# A nanobody against the sulfur reduction protein DsrE

A phenylalanine in a surface loop was the landmark of this site on the sulfur reduction protein DsrE from Methanobacteriales. The nanobody's CDR2 gathered around its ring, while much of the remaining site was made of glutamates. All structures here were modeled, and the effects on binding are computed estimates that have not been tested by experiment.

Target sequence: MKSALIIIDRAPYGCENAFSGLYIVIACLNSSLDADVLLMEDGVYAAVADQVSEAIGYPNVEELTYLIFPEGSVFVHERSLKERGLEEEDLVEAAEIINDEELHEILSAKSETAILKI

Starting nanobody: EVKLVESGGGLVQPGGSLRLSCAASGRIFNIPSMGWYRQTPGKQRDLVAGITRRGFTRYGDSVKGRFTISRDNTKNTVYLQMNSLKPEDTAVYYCAAKIRLRGEGLPRMYWGQGTQVTVSS

Predicted starting complex, target first:
Amino acid sequence: MKSALIIIDRAPYGCENAFSGLYIVIACLNSSLDADVLLMEDGVYAAVADQVSEAIGYPNVEELTYLIFPEGSVFVHERSLKERGLEEEDLVEAAEIINDEELHEILSAKSETAILKI
Amino acid sequence: EVKLVESGGGLVQPGGSLRLSCAASGRIFNIPSMGWYRQTPGKQRDLVAGITRRGFTRYGDSVKGRFTISRDNTKNTVYLQMNSLKPEDTAVYYCAAKIRLRGEGLPRMYWGQGTQVTVSS
């Protein structure tokens, strides 16, 4: 196994799910395993920039995306954004927006990739 | 079948400047990120700078303010402008790119051969 793809398709209410997915990617990268995260459906909310989270003393999702860049990618599904009224400027800067064709390519990845849905 | 071709290294005096470049070629669909790393003997590779397709950048603490990364997406080329060079910047500099190949879904990290940068009086 040479790579991992972490899929988050549920909203990160309480913030724990978003952190878990990104921490898994960080752990993979620290062990020299290629890793990426894919945000789709309600999971795209994990990529929304949250300027308030700093005030409560918890790590925010934006800071975690900095830690995985540039070795790890944060893919965000374009149609899921549009369906939820979100635009590129609402997202953390490290987000890479992908369309349905790109999503199909990612999900058709060869067997050397472990896929974890959270 | 992917190639990363680096250029621009060399010997320079302290306070000098160098510009590295690295062009990616192959059956490339896109390149989500490109960057530069450096390594001295006996140590792990350290991130020098990284850049996304949209131009978001990250720098290592020791080079922030002195080095500038940029990329030309039409040429699949990344650049590193290194100013105010110091002896501790001496290292082998590696181009790296996270490349999604045509026909493959997820990008992979690819590495160049490395180019020596030596800062010595």

Numbering runs sequentially along each chain and follows no antibody scheme. At the start, that phenylalanine, target F69, lay against binder T52, F56 and R58. Binder S33, Y37, L47 and K98 met the adjoining target P70 and E71, and binder L106 reached a hydrophobic patch around target L5 and I106.

## CDR1 and the hydrophobic contact of CDR3

Trial 1 changed P to R at position 32 in CDR1, and predicted binding was weaker. Like the proline, the arginine rested on target E96, and it added a salt bridge to target E102. That charge pair may not have repaid the cost of confining a long, flexible side chain.

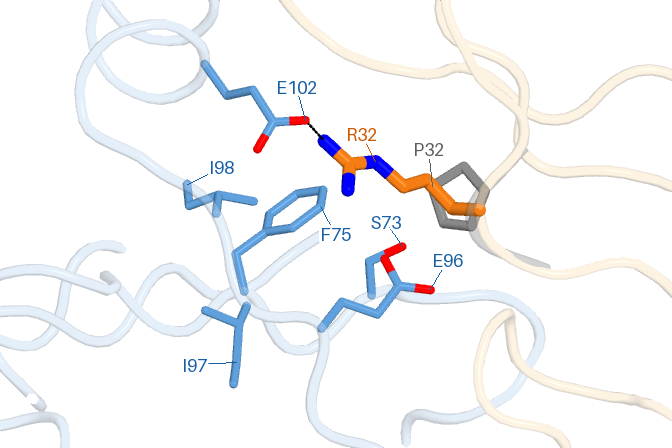
P to R at position 32 near target E96 and E102, with the old side chain gray, the new one orange and target residues blue. Here and below, any dashes link polar atoms that lie close in one sampled model; some don't hold up in repeat predictions, and the text doesn't count them.

Trial 2, L to W at position 106 in CDR3, scored below the starting design. The leucine nestled among target L5, I106, A109 and T113, whereas the tryptophan lay against target F75 and I106. The rigid indole probably could not settle where the smaller, branched chain had fitted.

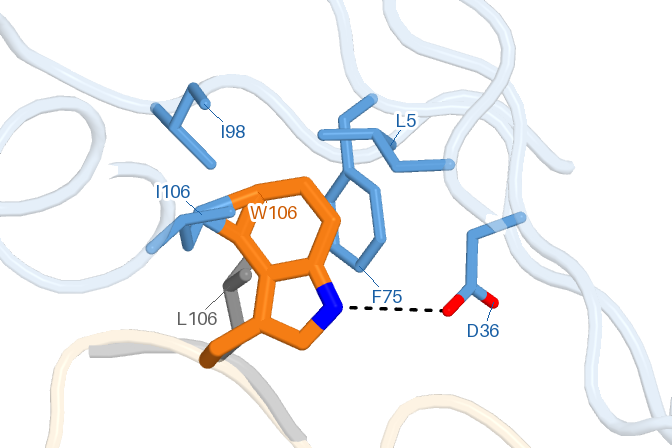
L to W at position 106 near target L5, F75 and I106, with the old binder laid onto the new pose.

In trial 3, F to A at position 29 in CDR1 left predicted binding about the same. The ring had leaned on target E102, and alanine made no lasting contact. Packing an aromatic ring against this glutamate apparently contributed little.

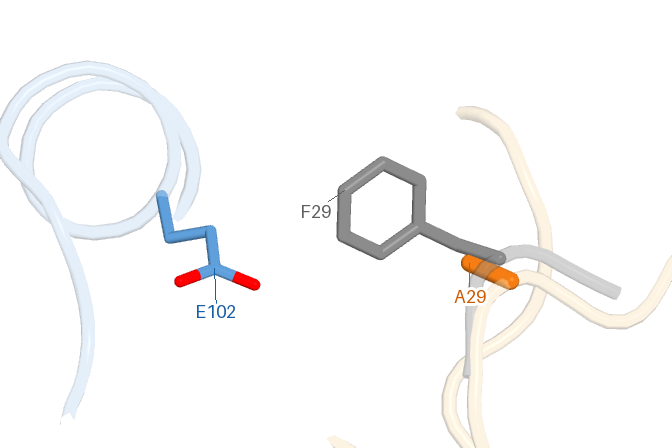
F to A at position 29, beside target E102.

## CDR1 and CDR2 along the acidic surface

Trial 4 substituted R to N at position 54 in CDR2, with essentially no change in predicted binding. The arginine had packed and formed a salt bridge with target E88, and had hydrogen bonded to the backbone of target E93 and A95. Asparagine made only a hydrogen bond to E88. The contacts do not explain why so much could be given up.

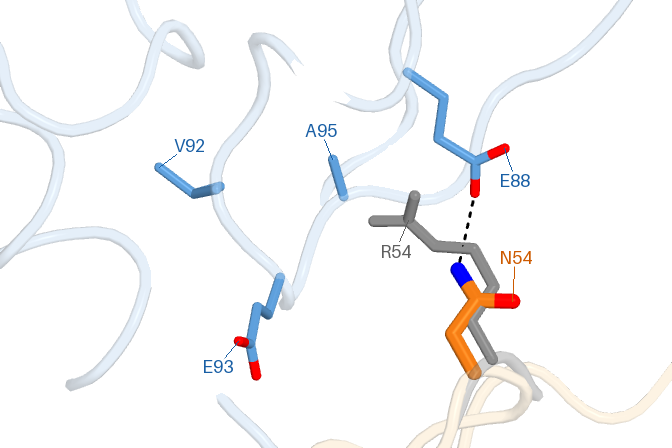
R to N at position 54, with target E88, E93 and A95.

N to S at position 30 in CDR1, trial 5, scored about level with the starting design. The asparagine only grazed target E96 and E102, so there was presumably little to lose when the shorter serine fell out of contact.

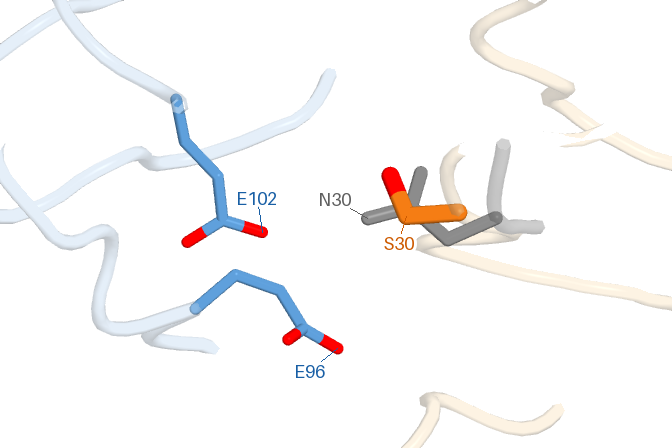
N to S at position 30, near target E96 and E102.

Trial 6 changed F to Y at position 56 in CDR2, and predicted binding held steady. Both rings lay against target Y66, F69 and E93. The added hydroxyl found no hydrogen bond to the target, which fits its lack of effect.

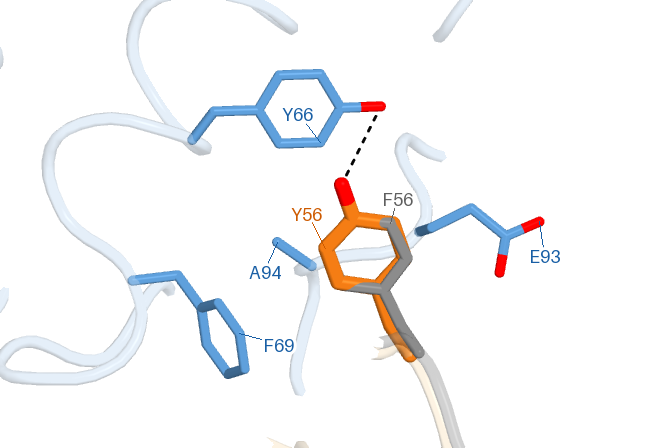
F to Y at position 56, among target Y66, F69 and E93.

With N to T at position 30 in trial 7, predicted binding was again effectively unchanged. Threonine merely brushed target E102. Together with the serine result, this suggested that small polar side chains were interchangeable at this edge of CDR1.

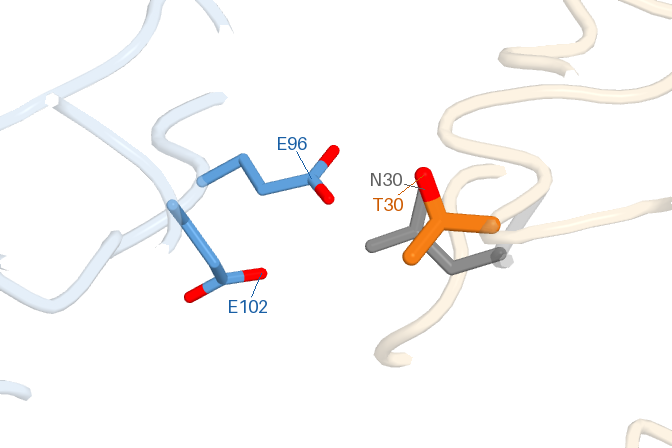
N to T at position 30, near target E96 and E102.

## The helix-facing edge and the loop around target P70

Trial 8, G to R at position 105 in CDR3, greatly reduced predicted binding. The glycine had made glancing contact with target E105 and I106, and with arginine the nanobody could no longer be placed reliably on the target. There may have been too little room beside the helix, or the loop may have needed glycine's backbone freedom, but no dependable structure was available to decide.

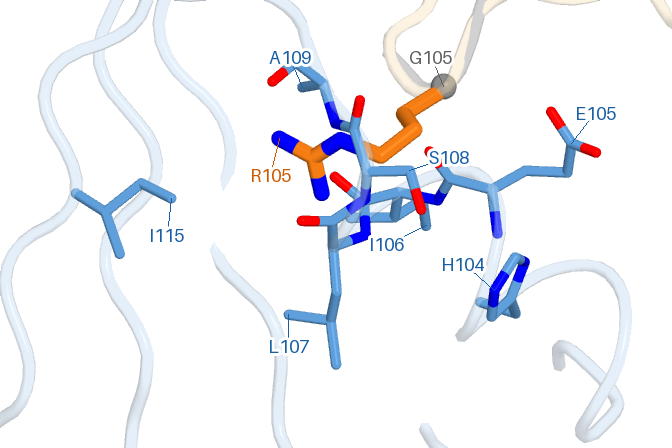
G to R at position 105, with the variant laid onto the earlier design's pose near target E105, I106 and A109.

In trial 9, F to H at position 29 in CDR1 made no appreciable difference to predicted binding. Histidine only skimmed target E102, where phenylalanine had packed. As with alanine, loosening this contact seemed to cost little.

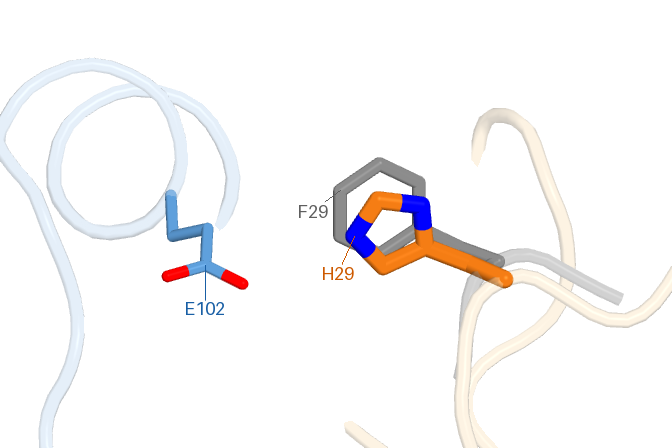
F to H at position 29, beside target E102.

Trial 10 changed G to R at position 50 in CDR2 and scored far below the starting design. The glycine sat just within reach of target F69 and P70, while the arginine variant gave no trustworthy model of the complex. My reading is that the target loop approached too closely to leave space for a long side chain.

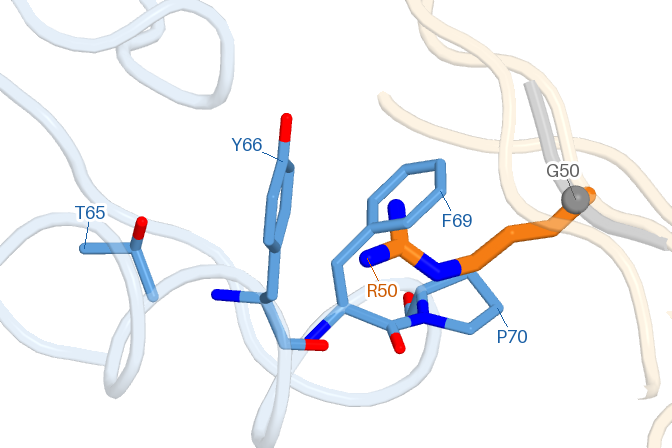
G to R at position 50, with the variant laid onto the earlier design's pose near target F69 and P70.

P to N at position 32 in CDR1, trial 11, left predicted binding much as it was. Packing on target E96 gave way to a hydrogen bond with target S73, seemingly an even trade. Proline itself therefore looked dispensable, and arginine's earlier penalty more likely came from its size or charge. The starting sequence remained the best design so far.

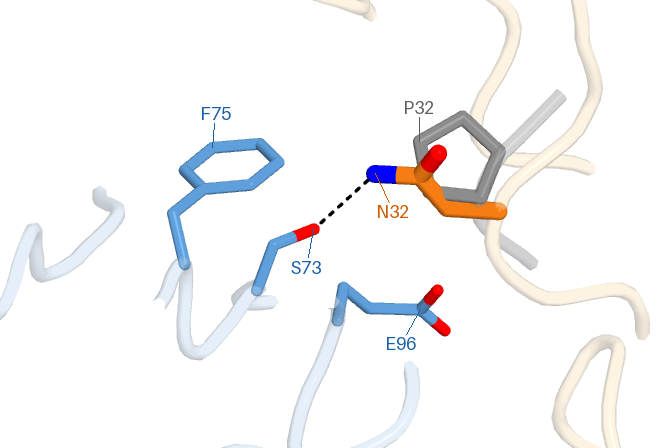
P to N at position 32, with target S73, F75 and E96.

## Around target F69 and the E93 loop

Trial 12 changed T to N at position 52 in CDR2, and predicted binding was much stronger. Asparagine kept the threonine's packing on target F69 and added a hydrogen bond to the backbone of target E93. Its neighbors gained too: binder R53 formed a salt bridge with target E102, binder R54 bonded to the backbone of target E88, and binder F56 packed against target A94.

The amide reaches farther than threonine's hydroxyl, and by catching the target backbone it may have seated the whole CDR2 loop more closely. This variant became the best design so far, and N52 was carried forward.

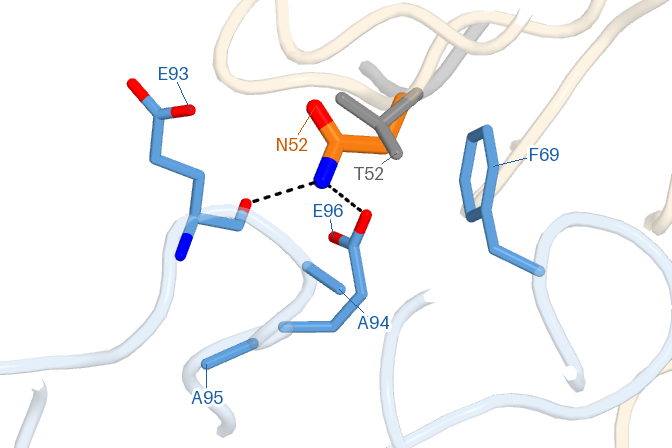
T to N at position 52, with target F69, E93 and A94.

In trial 13, N to M at position 52 reduced predicted binding relative to that new design. Methionine lay against target F69, A94 and E96 but could not donate the hydrogen bond to E93. The links from binder R53 to target E102 and from binder R54 to the target E88 backbone also disappeared. A well-placed polar group seemed to matter more here than broader packing, and asparagine stayed.

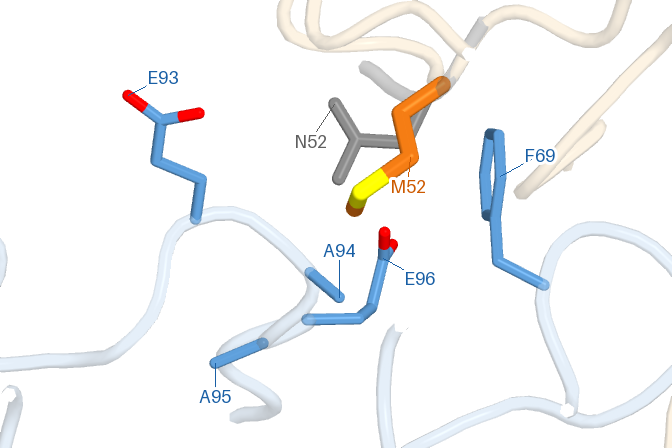
N to M at position 52, with target F69, E93, A94 and E96.

Trial 14, S to W at position 33 in CDR1, scored far below the best design so far. Serine's hydrogen bond to the backbone of target P70 was replaced by packing on target F69. Elsewhere, binder L47 came off target P70, binder F56 left target A94, and binder R58 lost a bond to the backbone of target L67. Such scattered losses suggest that the indole wedged the surfaces apart.

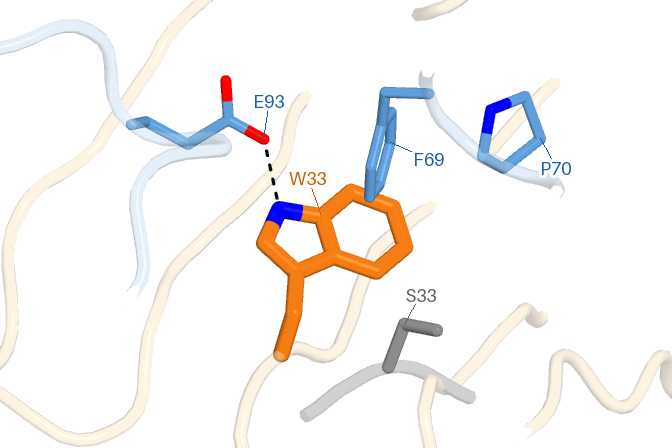
S to W at position 33, beside target F69 and P70.

For F to L at position 56 in CDR2, trial 15, predicted binding was about unchanged. Leucine covered the same target residues, Y66, F69, E93 and A94, so hydrophobic bulk appeared sufficient without an aromatic ring. The salt bridge from binder R53 to target E102 was lost without evident cost, which argues against its being central to the gain from N52. Phenylalanine was retained.

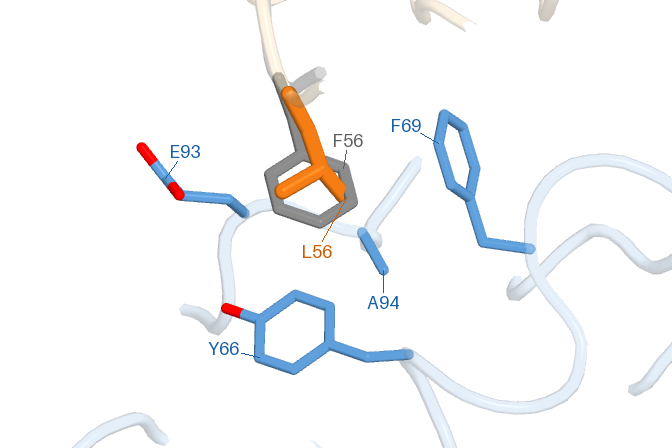
F to L at position 56, among target Y66, F69, E93 and A94.

Trial 16 substituted R to W at position 54 in CDR2, and predicted binding fell sharply. In this background the arginine paired with target E88 and bonded to the backbone of target E88, V92 and A95. Tryptophan offered a hydrogen bond to E88 and packing on target E96. Binder R53 also lost its salt bridge to target E102, while binder R100 gained one to target E105.

Since asparagine had been tolerated here, albeit before N52 was introduced, the loss of arginine's contacts may not be the whole explanation. A bulky, largely nonpolar ring probably suited this polar stretch poorly.

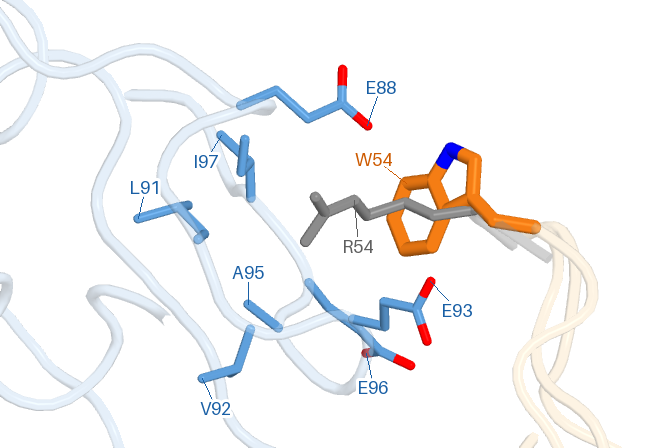
R to W at position 54, with target E88, V92, A95 and E96.

With R to K at position 58 in CDR2, trial 17, predicted binding improved. Both side chains packed against target F69 and bonded to the backbone of target L67 and F69, but lysine also engaged the backbone of target Y66. Its compact ammonium group may fit the carbonyls clustered at this helix end better than a flat guanidinium. K58 joined N52 in the best design so far.

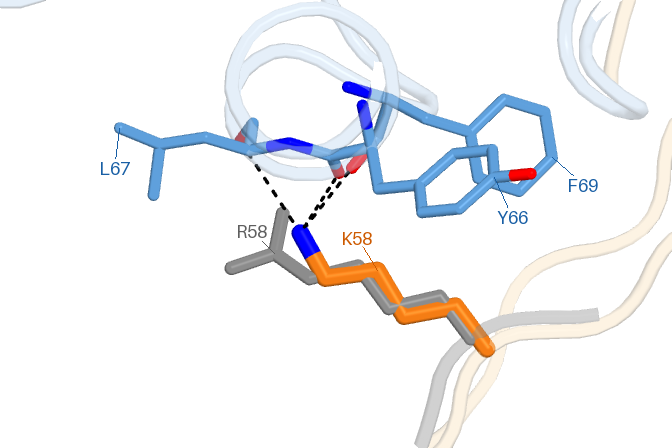
R to K at position 58, with target Y66, L67 and F69.

## CDR3 against the acidic helix

Trial 18 changed R to A at position 100 in CDR3 and scored above the best design so far. The arginine had engaged target E102 through packing, a salt bridge and a backbone hydrogen bond, whereas alanine had no persistent contact. Binder F29 gained packing on target E101 and E105, as did binder N52 on target E96, while binder S33 and K98 lost packing on target P70 and E71, respectively.

The local contacts do not account for the improvement. Removing a long side chain may have let the neighboring loops settle against the helix. The substitution was kept.

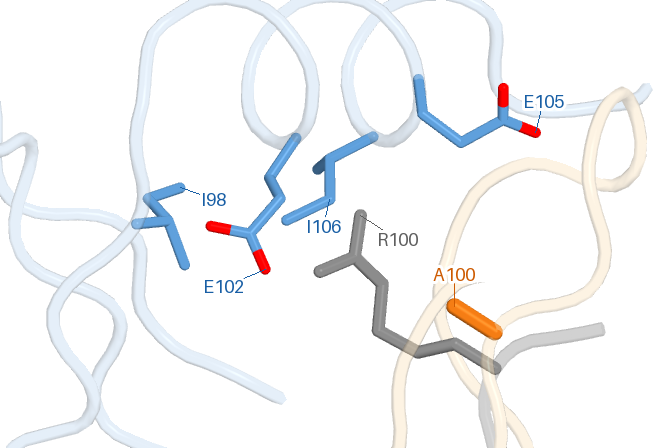
R to A at position 100, near target E102, E105 and I106.

## The whole interface

The best design overall combined T to N at position 52, R to K at position 58 and R to A at position 100. Its predicted binding was far stronger than that of the start, and its interface was modeled with confidence.

Final nanobody: EVKLVESGGGLVQPGGSLRLSCAASGRIFNIPSMGWYRQTPGKQRDLVAGINRRGFTKYGDSVKGRFTISRDNTKNTVYLQMNSLKPEDTAVYYCAAKIALRGEGLPRMYWGQGTQVTVSS

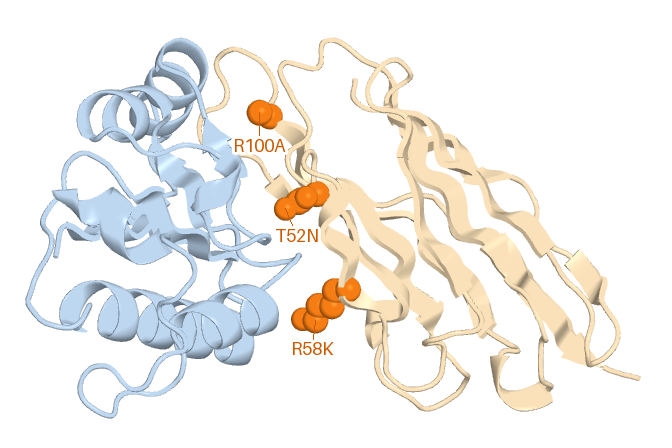
The final complex, with the target pale blue, the binder pale orange and the side chains that differ from the start as orange spheres.

The predictions favor a binder whose CDR2 packs around target F69 and donates hydrogen bonds to the exposed target backbone nearby. That means asparagine at binder position 52 for target E93, lysine at 58 for the helix end at target Y66 and L67, and a sizable hydrophobic side chain at 56, where F, Y and L all served. They also favor a polar residue at binder position 54, the small serine at 33 beside target P70, and leucine at 106 for the patch around target L5 and I106. Binder Y37 and K98 bonded to target E71 in both the starting and final models, though neither was varied. Binder positions 29 and 30 tolerated every replacement tried.

The predictions disfavor tryptophan at binder positions 33, 54 and 106, methionine at 52, and arginine in place of the glycines at 50 and 105. Even on this acidic surface, a salt bridge was no guarantee of benefit: arginine at binder position 32 or 100 paired with target E102, yet predicted binding was stronger with proline at the former and alanine at the latter.